Q: The target is small ribosomal subunit protein uS8 from the Patescibacteria group.

Target sequence: MTDPLADLLIRIKNAQSSKHKTTLVPYSRLKESLVKILITNNYLTDYQVEGNQAAEKNLNLTLKYVRKQPAVAQIKRISKPGVRHYVNQFNIKKLTIGRGLVIISTSQGMMTAKEARKQRLGGEIICKIN

Starting minibinder sequence: SGIAAELTRLMIGHLRERVAESPISERLRRRTARSIGLAQAVLREPPSAARDRKLKVRMQEFHRIFDAITEEEDAAQ

Structure prediction before any mutation:
């Protein structure tokens, strides 16, 4: 898998389109970091790590629906292989306005734009989730 | 082992911020404060599978409160 975050997001959208309660995604630390952000920001309900060894580890995600609609309505990937987008600590405020969630990869890890602003960090704009 | 507790603490922080930023009813403010208090009480218990199950129940209520806050924000527009 050359883009594990795209793989994660695609698997979530596909499972929600099929109205599944859960979905399995191959484990990685990067995926787990994004999953935690989605749960704490009310886009997923829960997750568990399943399996005992790296080759067999999966993230079992519990999907969220509001009034029978997916909690994750839209996903827009901002930075892609070959086309990266960055924001500095002074311009990040505009990404924190309005509904939705902007994910930033910073020197201190992946976090929301709101959290990056509090820490006075810029970084790579990964995606926007509505 | 400690994932449920980590997520619960992060959600408490996010709820407090959301309540501070949103023009919500006094009833919803009290529901939120009560729910945070219950979750903090569970966080004080020794780590165990039973505590993790209680924390997951607490997080389900947090998700409902987030949804209720959004509904009140939408009605206020």
């Amino acid at each position: 898998m050359t883009d594990p975050l795209a793989d994660l997001l695609i698997r979530i959208k596909n499972a929600q389109s099929s109205k599944h309660k859960t979905t399995l995604v191959p484990y990685s630390r990067l995926k787990e970091s994004l999953v935690k952000i989605l749960i704490t920001n009310n886009y997923l309900t829960d997750y568990q790590v399943e399996g005992n060894q790296a080759a067999e580890k999966n993230l079992n995600l519990t999907l969220k629906y509001v009034r029978k609609q997916p909690a994750v309505a839209q996903i827009k990937r901002i930075s892609k292989p070959g086309v990266r987008h960055y924001v500095n600590q002074f311009n990040i405020k505009k990404l924190t306005i309005g509904r939705g969630l902007v994910i930033i990869s910073t020197s201190q890890g992946m976090m929301t734009a709101k959290e990056a602003r509090k820490q006075r960090l810029g970084g790579e704009i990964i995606c926007k989730i509505n | 082992s400690g994932i449920a507790a980590e997520l619960t603490r992060l959600m408490i922080g996010h709820l407090r911020e959301r309540v501070a930023e949103s023009p919500i009813s006094e009833r919803l403010r009290r529901r939120t404060a009560r729910s945070i208090g219950l979750a903090q009480a569970v966080l004080r218990e020794p780590p165990s599978a039973a505590r993790d199950r209680k924390l997951k129940v607490r997080m389900q209520e947090f998700h409902r409160i987030f949804d209720a806050i959004t509904e009140e924000e939408d009605a206020a527009q």

A: All structures and binding changes here are computed rather than measured, reflecting how a prediction model judges each mutant's interface.

Q: What does L7W do in the binder's first helix?

A: Computed binding goes down sharply. L7 rests against target K36, I39 and Y47, and with tryptophan there the model cannot place the binder with confidence. The large indole ring probably needs more room than this patch offers.

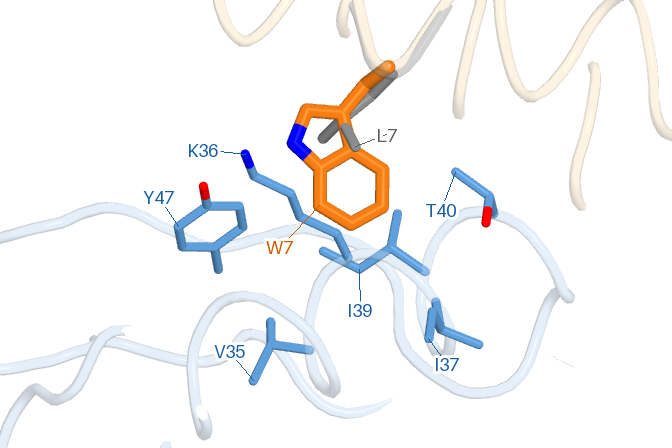
L7W overlaid on the reference pose, with the old side chain gray, the new one orange, and target V35, K36, I37, I39, T40 and Y47 blue. Dashes in these pictures mark polar contacts in a single prediction; some don't hold up in repeat predictions, and the text doesn't count them.

Q: What about E17K in helix 1 with E71Q in helix 3?

A: The predicted effect is negative. Binder E17 forms a salt bridge with target K118; lysine pairs with target E115 instead, but sits near the like charge of K118. Neutral Q71 gives up the bridge to target R67. Binder E21 also loses target K114, and binder L7 leaves target K36. Poorer charge pairing is a plausible cause, though neither replacement is isolated.

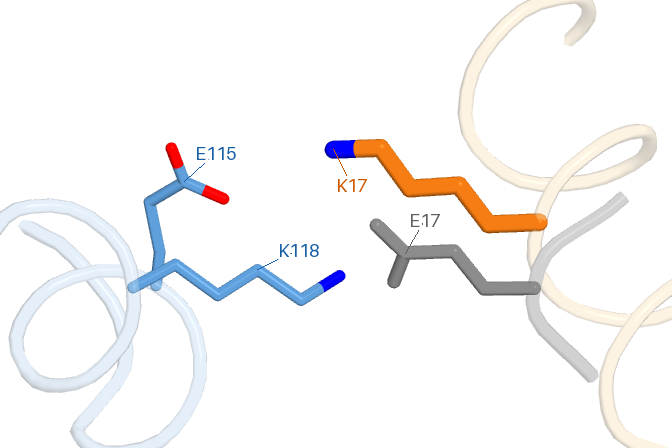
E17K beside target E115 and K118.

Q: How do L10D, E71N and E73R fare together?

A: This mutant is far less likely to bind, by the model, and has no reliable docked position. In the reference, binder L10 lies against target T40, while E71 and E73 pair with target R67 and R99. Putting a charge at a packing site, neutralizing one acid and reversing another could each contribute.

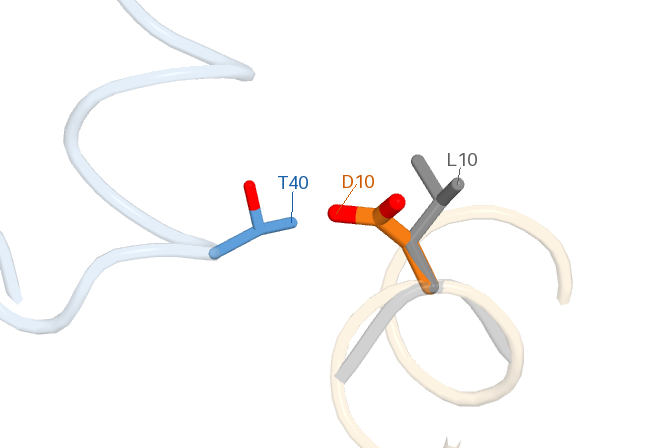
L10D superimposed on the reference pose, with target T40.

Q: And L7I, E17D and D67E?

A: They come out far behind in the prediction. Binder L7 normally meets target K36, I39 and Y47, E17 pairs with target K118, and D67 engages target N42 and K64. The mutant's placement is too uncertain to read new contacts. Each replacement keeps its chemical class, which suggests that branching or reach matters somewhere among these sites.

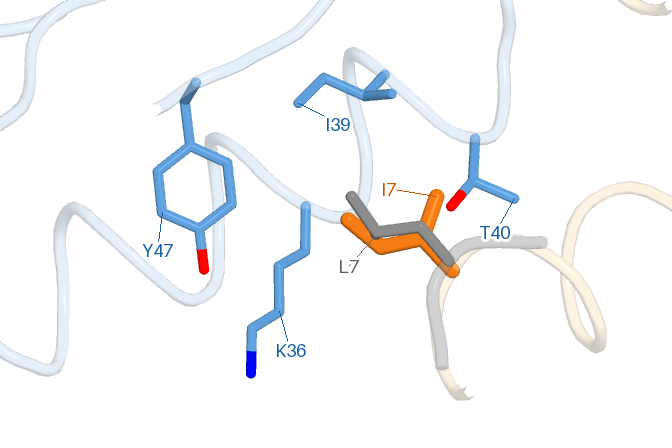
L7I among target K36, I39, T40 and Y47.

Q: What happens with I3G, L10K and E73R?

A: The predicted effect is strongly negative, and no dependable complex emerges. Glycine removes the side chain touching target Y47, lysine brings charge to the leucine's place on target T40, and arginine replaces an acid paired with target R99. Any of these might be responsible.

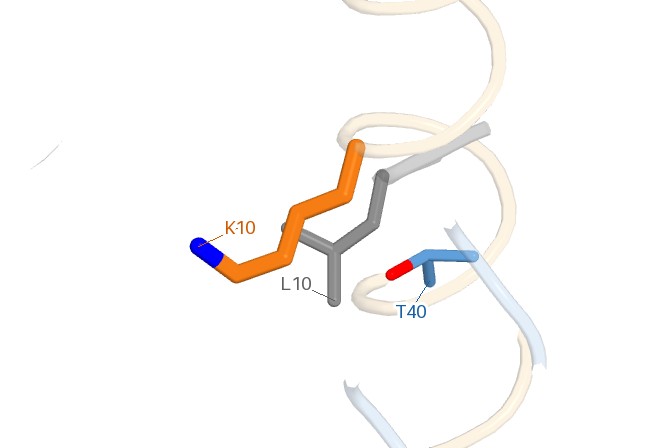
L10K next to target T40.

Q: What does T8V do in helix 1?

A: Computed binding goes up, making this mutant the reference. Neither threonine nor valine touches the target consistently. Elsewhere, binder H63 shifts its packing from target N42 to I39, and binder L7 loses target I39. These contacts do not clearly explain the gain.

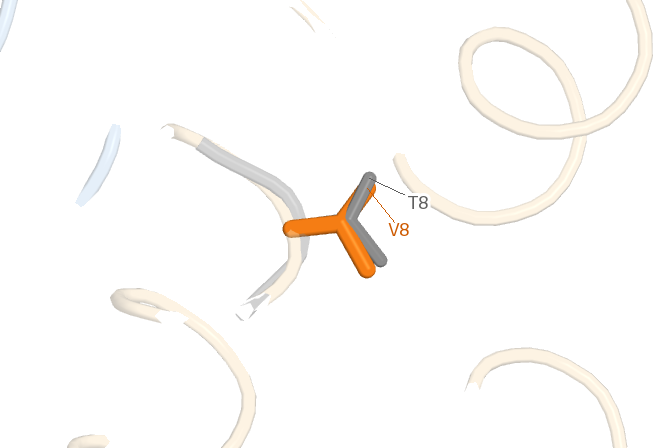
T8V, with no target residue near enough to draw.

Q: With V8 in place, what about I3R?

A: It comes out about level in the prediction and is not kept. Like isoleucine, arginine leans on target Y47, and it adds a salt bridge to target D46 and hydrogen bonds to target Q48 and the Y47 backbone. Binder L7 gains packing while binder K56 loses some. Extra polar contacts may only repay the cost of shedding water and ordering a flexible chain.

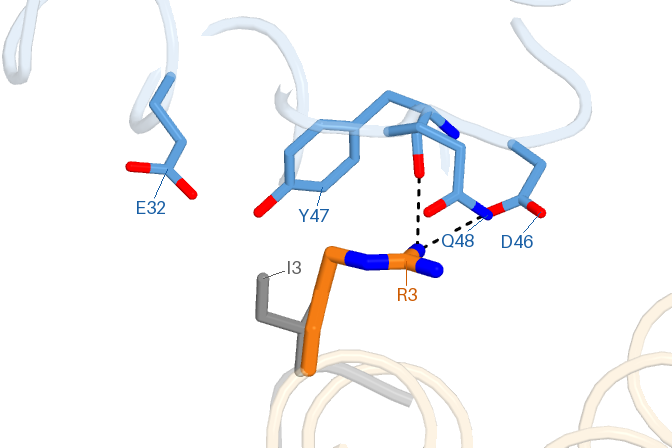
I3R with target E32, D46, Y47 and Q48.

Q: Suppose I3R comes with Q60A and F66N in helix 3?

A: That mutant is less likely to bind, by the model. R3 stays on target Y47 but now pairs with target E32, close to the target's positive K57. Position 60 has no lasting contact either way. N66 keeps phenylalanine's contact with target N42 and hydrogen bonds to the target T40 backbone. Since I3R alone is neutral, suspicion falls on its companions, perhaps the loss of nonpolar bulk at 66.

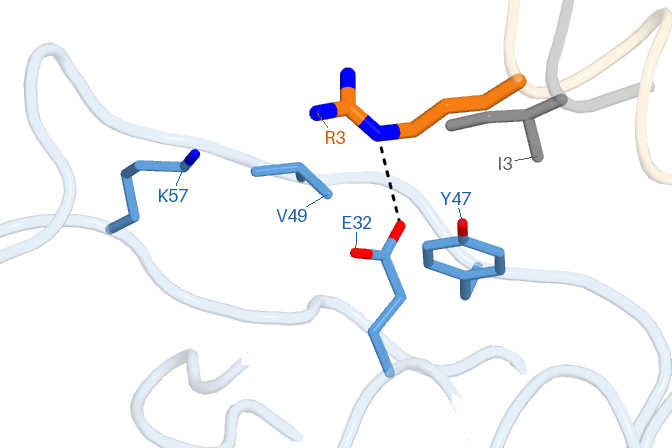
I3R with target E32, Y47, V49 and K57.

Q: How about H14Y and E17Y, a turn apart in helix 1?

A: Computed binding falls steeply. Binder H14 sits against target T40 and hydrogen bonds to its backbone, while E17 pairs with target K118. With the tyrosines, the model finds no convincing arrangement. Added bulk, lost charge or both may be the reason.

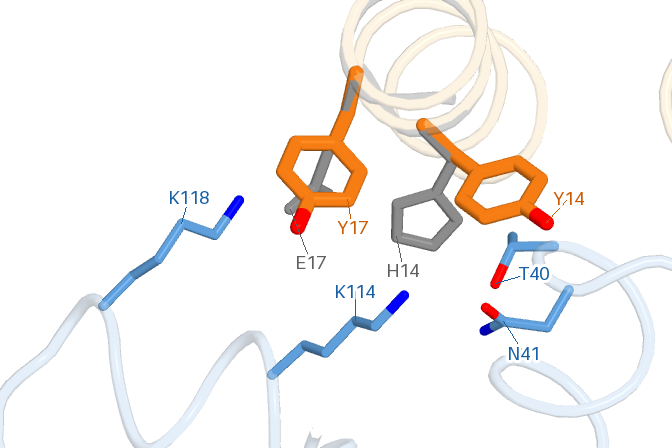
H14Y and E17Y overlaid on the reference pose, with target T40, N41, K114 and K118.

Q: What is the result of E6D, F66R and D67K?

A: The mutant lands far behind in the prediction, with its position unresolved. E6D shortens the acid paired with target K36, F66R puts charge where a ring meets target N42, and D67K reverses the charge facing target K64. Repulsion there is plausible, but the effects cannot be separated.

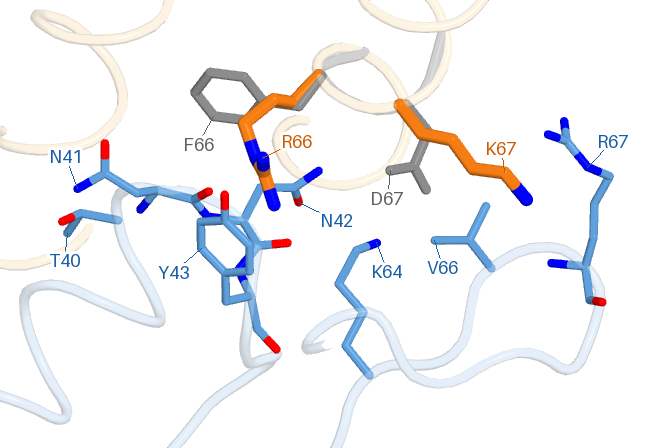
F66R and D67K on the reference pose, with target T40, N41, N42, Y43, K64, V66 and R67.

Q: And D67P alone?

A: Its predicted effect is negative. Aspartate hydrogen bonds to target N42 and forms a salt bridge with target K64, whereas proline only grazes N42. Losing those polar links probably hurts, and proline, lacking a backbone NH, may also strain helix 3.

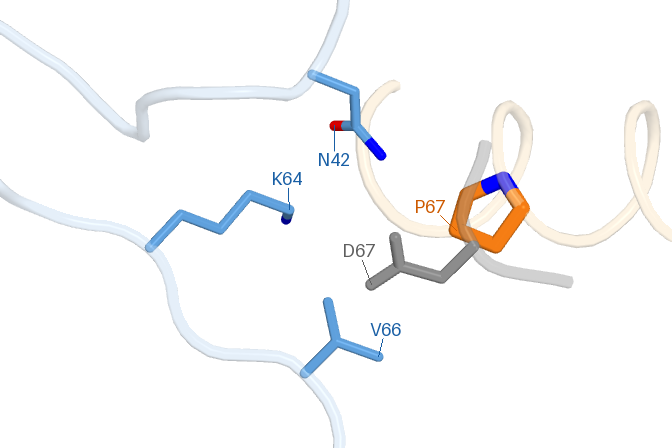
D67P near target N42, K64 and V66.

Q: What does M11L do in helix 1?

A: Computed binding goes down. Both side chains rest on target T40, but binder H14 loses its hydrogen bond to the T40 backbone and binder E21 its bridge to target K114, despite some new packing elsewhere. Branched leucine may seat the helix differently from flexible methionine.

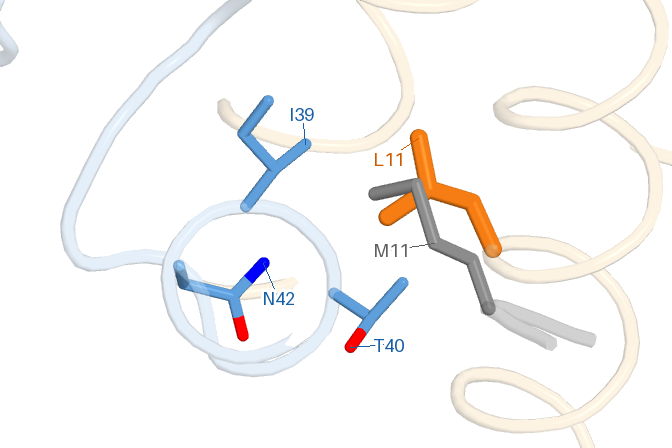
M11L with target I39, T40 and N42.

Q: What about M59R and F66M in helix 3?

A: This mutant comes out ahead in the prediction and becomes the reference. M59 only brushes the target, whereas R59 forms a salt bridge with target D46, taking over from binder K56. M66 retains the packing against target N42. Binder H14 loses its bond to the target T40 backbone but meets target N41, and binder H63 bonds to the target I39 backbone. The new bridge is an appealing explanation, though neither replacement is tested alone.

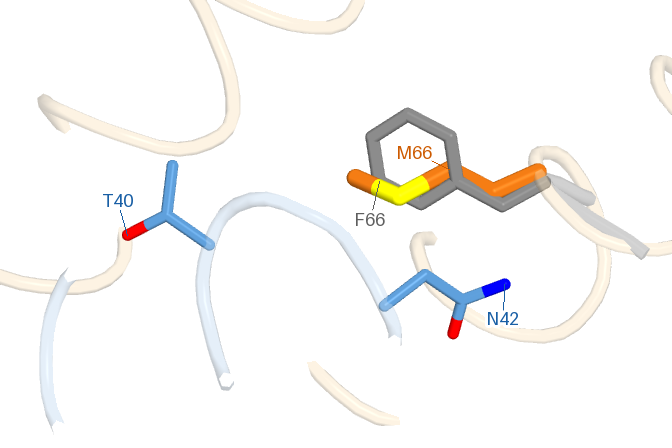
F66M beside target T40 and N42.

Q: From there, how do I3F and E17D fare?

A: The pair makes the design less likely to bind, by the model. F3 still lies against target Y47, and D17 still pairs with target K118, now without the nearby like charge of target E115. The contacts do not account for the decline.

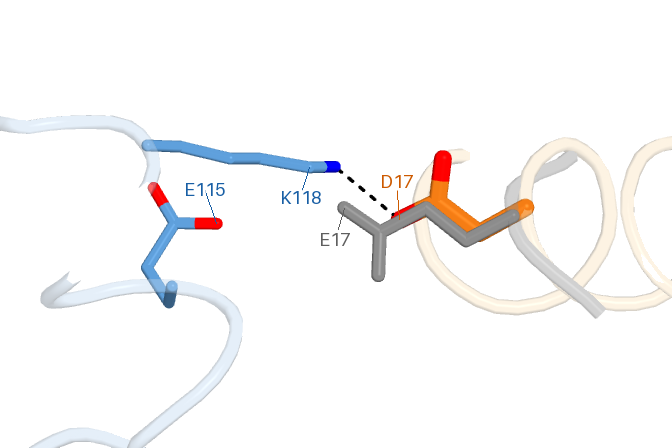
E17D with target E115 and K118.

Q: What happens with D67S?

A: Computed binding drops a long way. Serine preserves the hydrogen bond to target N42 but loses the salt bridge to target K64, and binder E71 loses its bridge to target R67. This suggests that the negative charge at binder position 67 matters and a hydrogen bond cannot stand in for it.

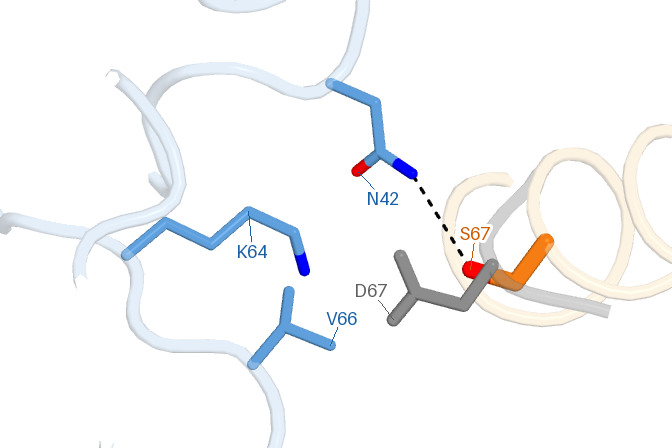
D67S near target N42, K64 and V66.

Q: And E6L, M11W and E71K together?

A: The predicted effect is large and negative, leaving no trustworthy pose. The acids paired with target K36 and R67 are gone, and a bulky ring replaces the methionine on target T40. Both charge mismatch and crowding are possible.

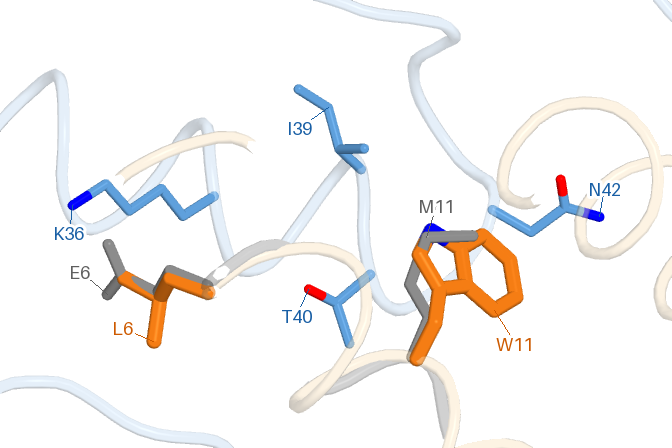
M11W and E6L superimposed on the reference pose, with target K36, I39, T40 and N42.

Q: What does H63T do in helix 3?

A: It falls behind in the prediction. Histidine hydrogen bonds to the target I39 backbone and nestles against target N42 and T45, while threonine hardly reaches target N42 and K64. It seems too short for the site, and new links from binder K56 and R59 to target D46 and T45 do not compensate.

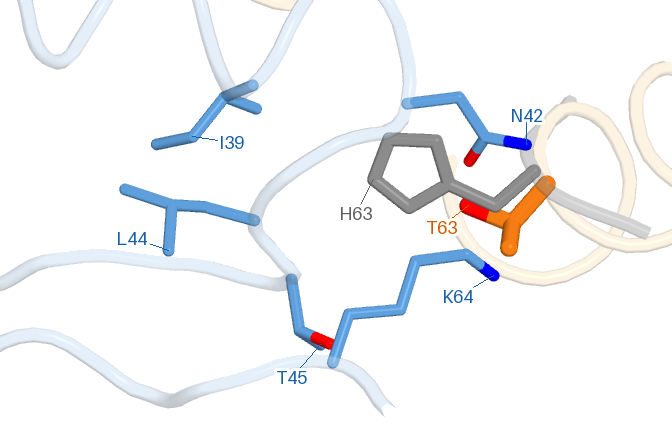
H63T among target I39, N42, L44, T45 and K64.

Q: How about K56E in the same helix?

A: By the model, this mutant is much less likely to bind. K56 only skims target D46, and glutamate makes no stable contact. An acid near D46 may be repelled and shift the interface: binder H14 loses its packing on target T40, and binder H63 trades its bond to the target I39 backbone for one to target N42.

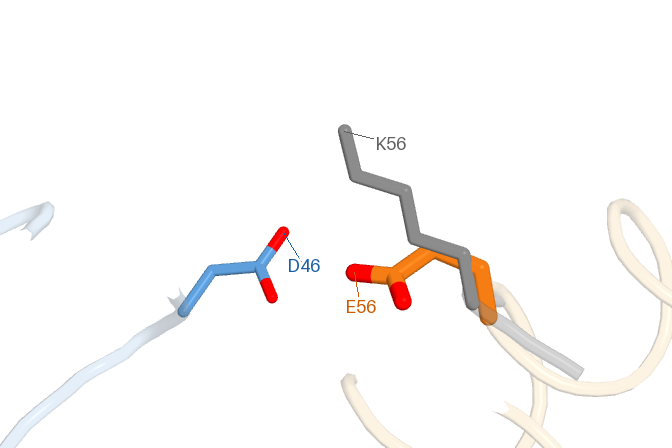
K56E with target D46.

Q: What about I3R and A4N in helix 1, with V42I in helix 2?

A: The predicted effect is positive, and all three are kept. R3 retains the packing on target Y47, adding a salt bridge to target D46 and hydrogen bonds to target Q48 and the Y47 backbone. Binder R59 gains a bond to the target T45 backbone. Binder positions 4 and 42 have no persistent target contact before or after. I3R alone is neutral on an earlier reference, so the gain cannot be assigned to it.

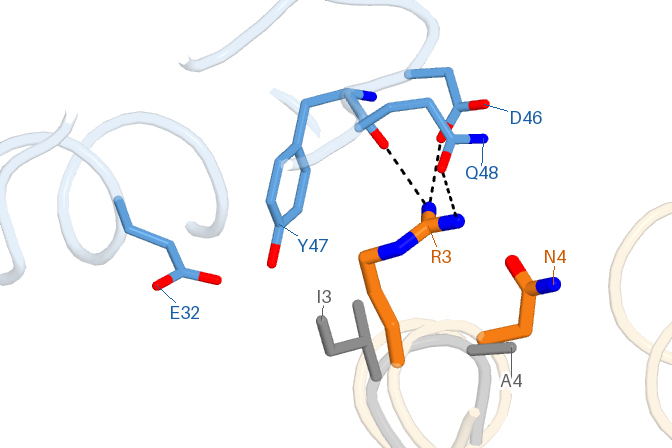
I3R and A4N with target E32, D46, Y47 and Q48.

Q: Which design is best overall?

A: That last mutant, carrying I3R, A4N, T8V, V42I, M59R and F66M. It comes out far ahead of the start in the prediction, with a confidently modelled interface.

Final sequence: SGRNAELVRLMIGHLRERVAESPISERLRRRTARSIGLAQAILREPPSAARDRKLKVRRQEFHRIMDAITEEEDAAQ

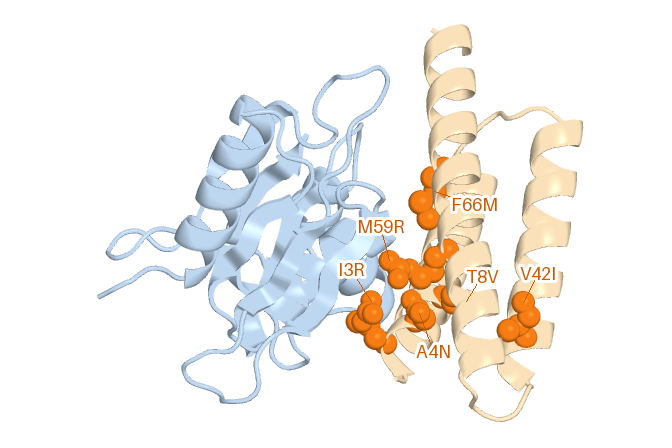
The whole final complex, with the target pale blue, the binder pale orange and side chains that differ from the start as orange spheres.

Q: What does this target want from a binder?

A: The predictions favor nonpolar side chains of moderate size on helix 1, with L7, L10 and M11 covering target K36 and T40, and H14 alongside at target T40 and N41. On helix 3, they favor H63 reaching the target I39 backbone, methionine or phenylalanine at 66 against target N42, and especially aspartate at 67 for target N42 and K64.

Around that core, the favored charges complement the target. Binder E6, E17, E21 and D74 meet target K36, K118, K114 and R99, while binder R3 and R59 pair with target D46.

The predictions disfavor tryptophan at binder position 7, leucine at 11, glutamate at 56, threonine at 63 and giving up D67. Charge at 10, tyrosines at 14 and 17, and reversing the acids at 71 and 73 also look unfavorable, though that evidence comes only from combined replacements.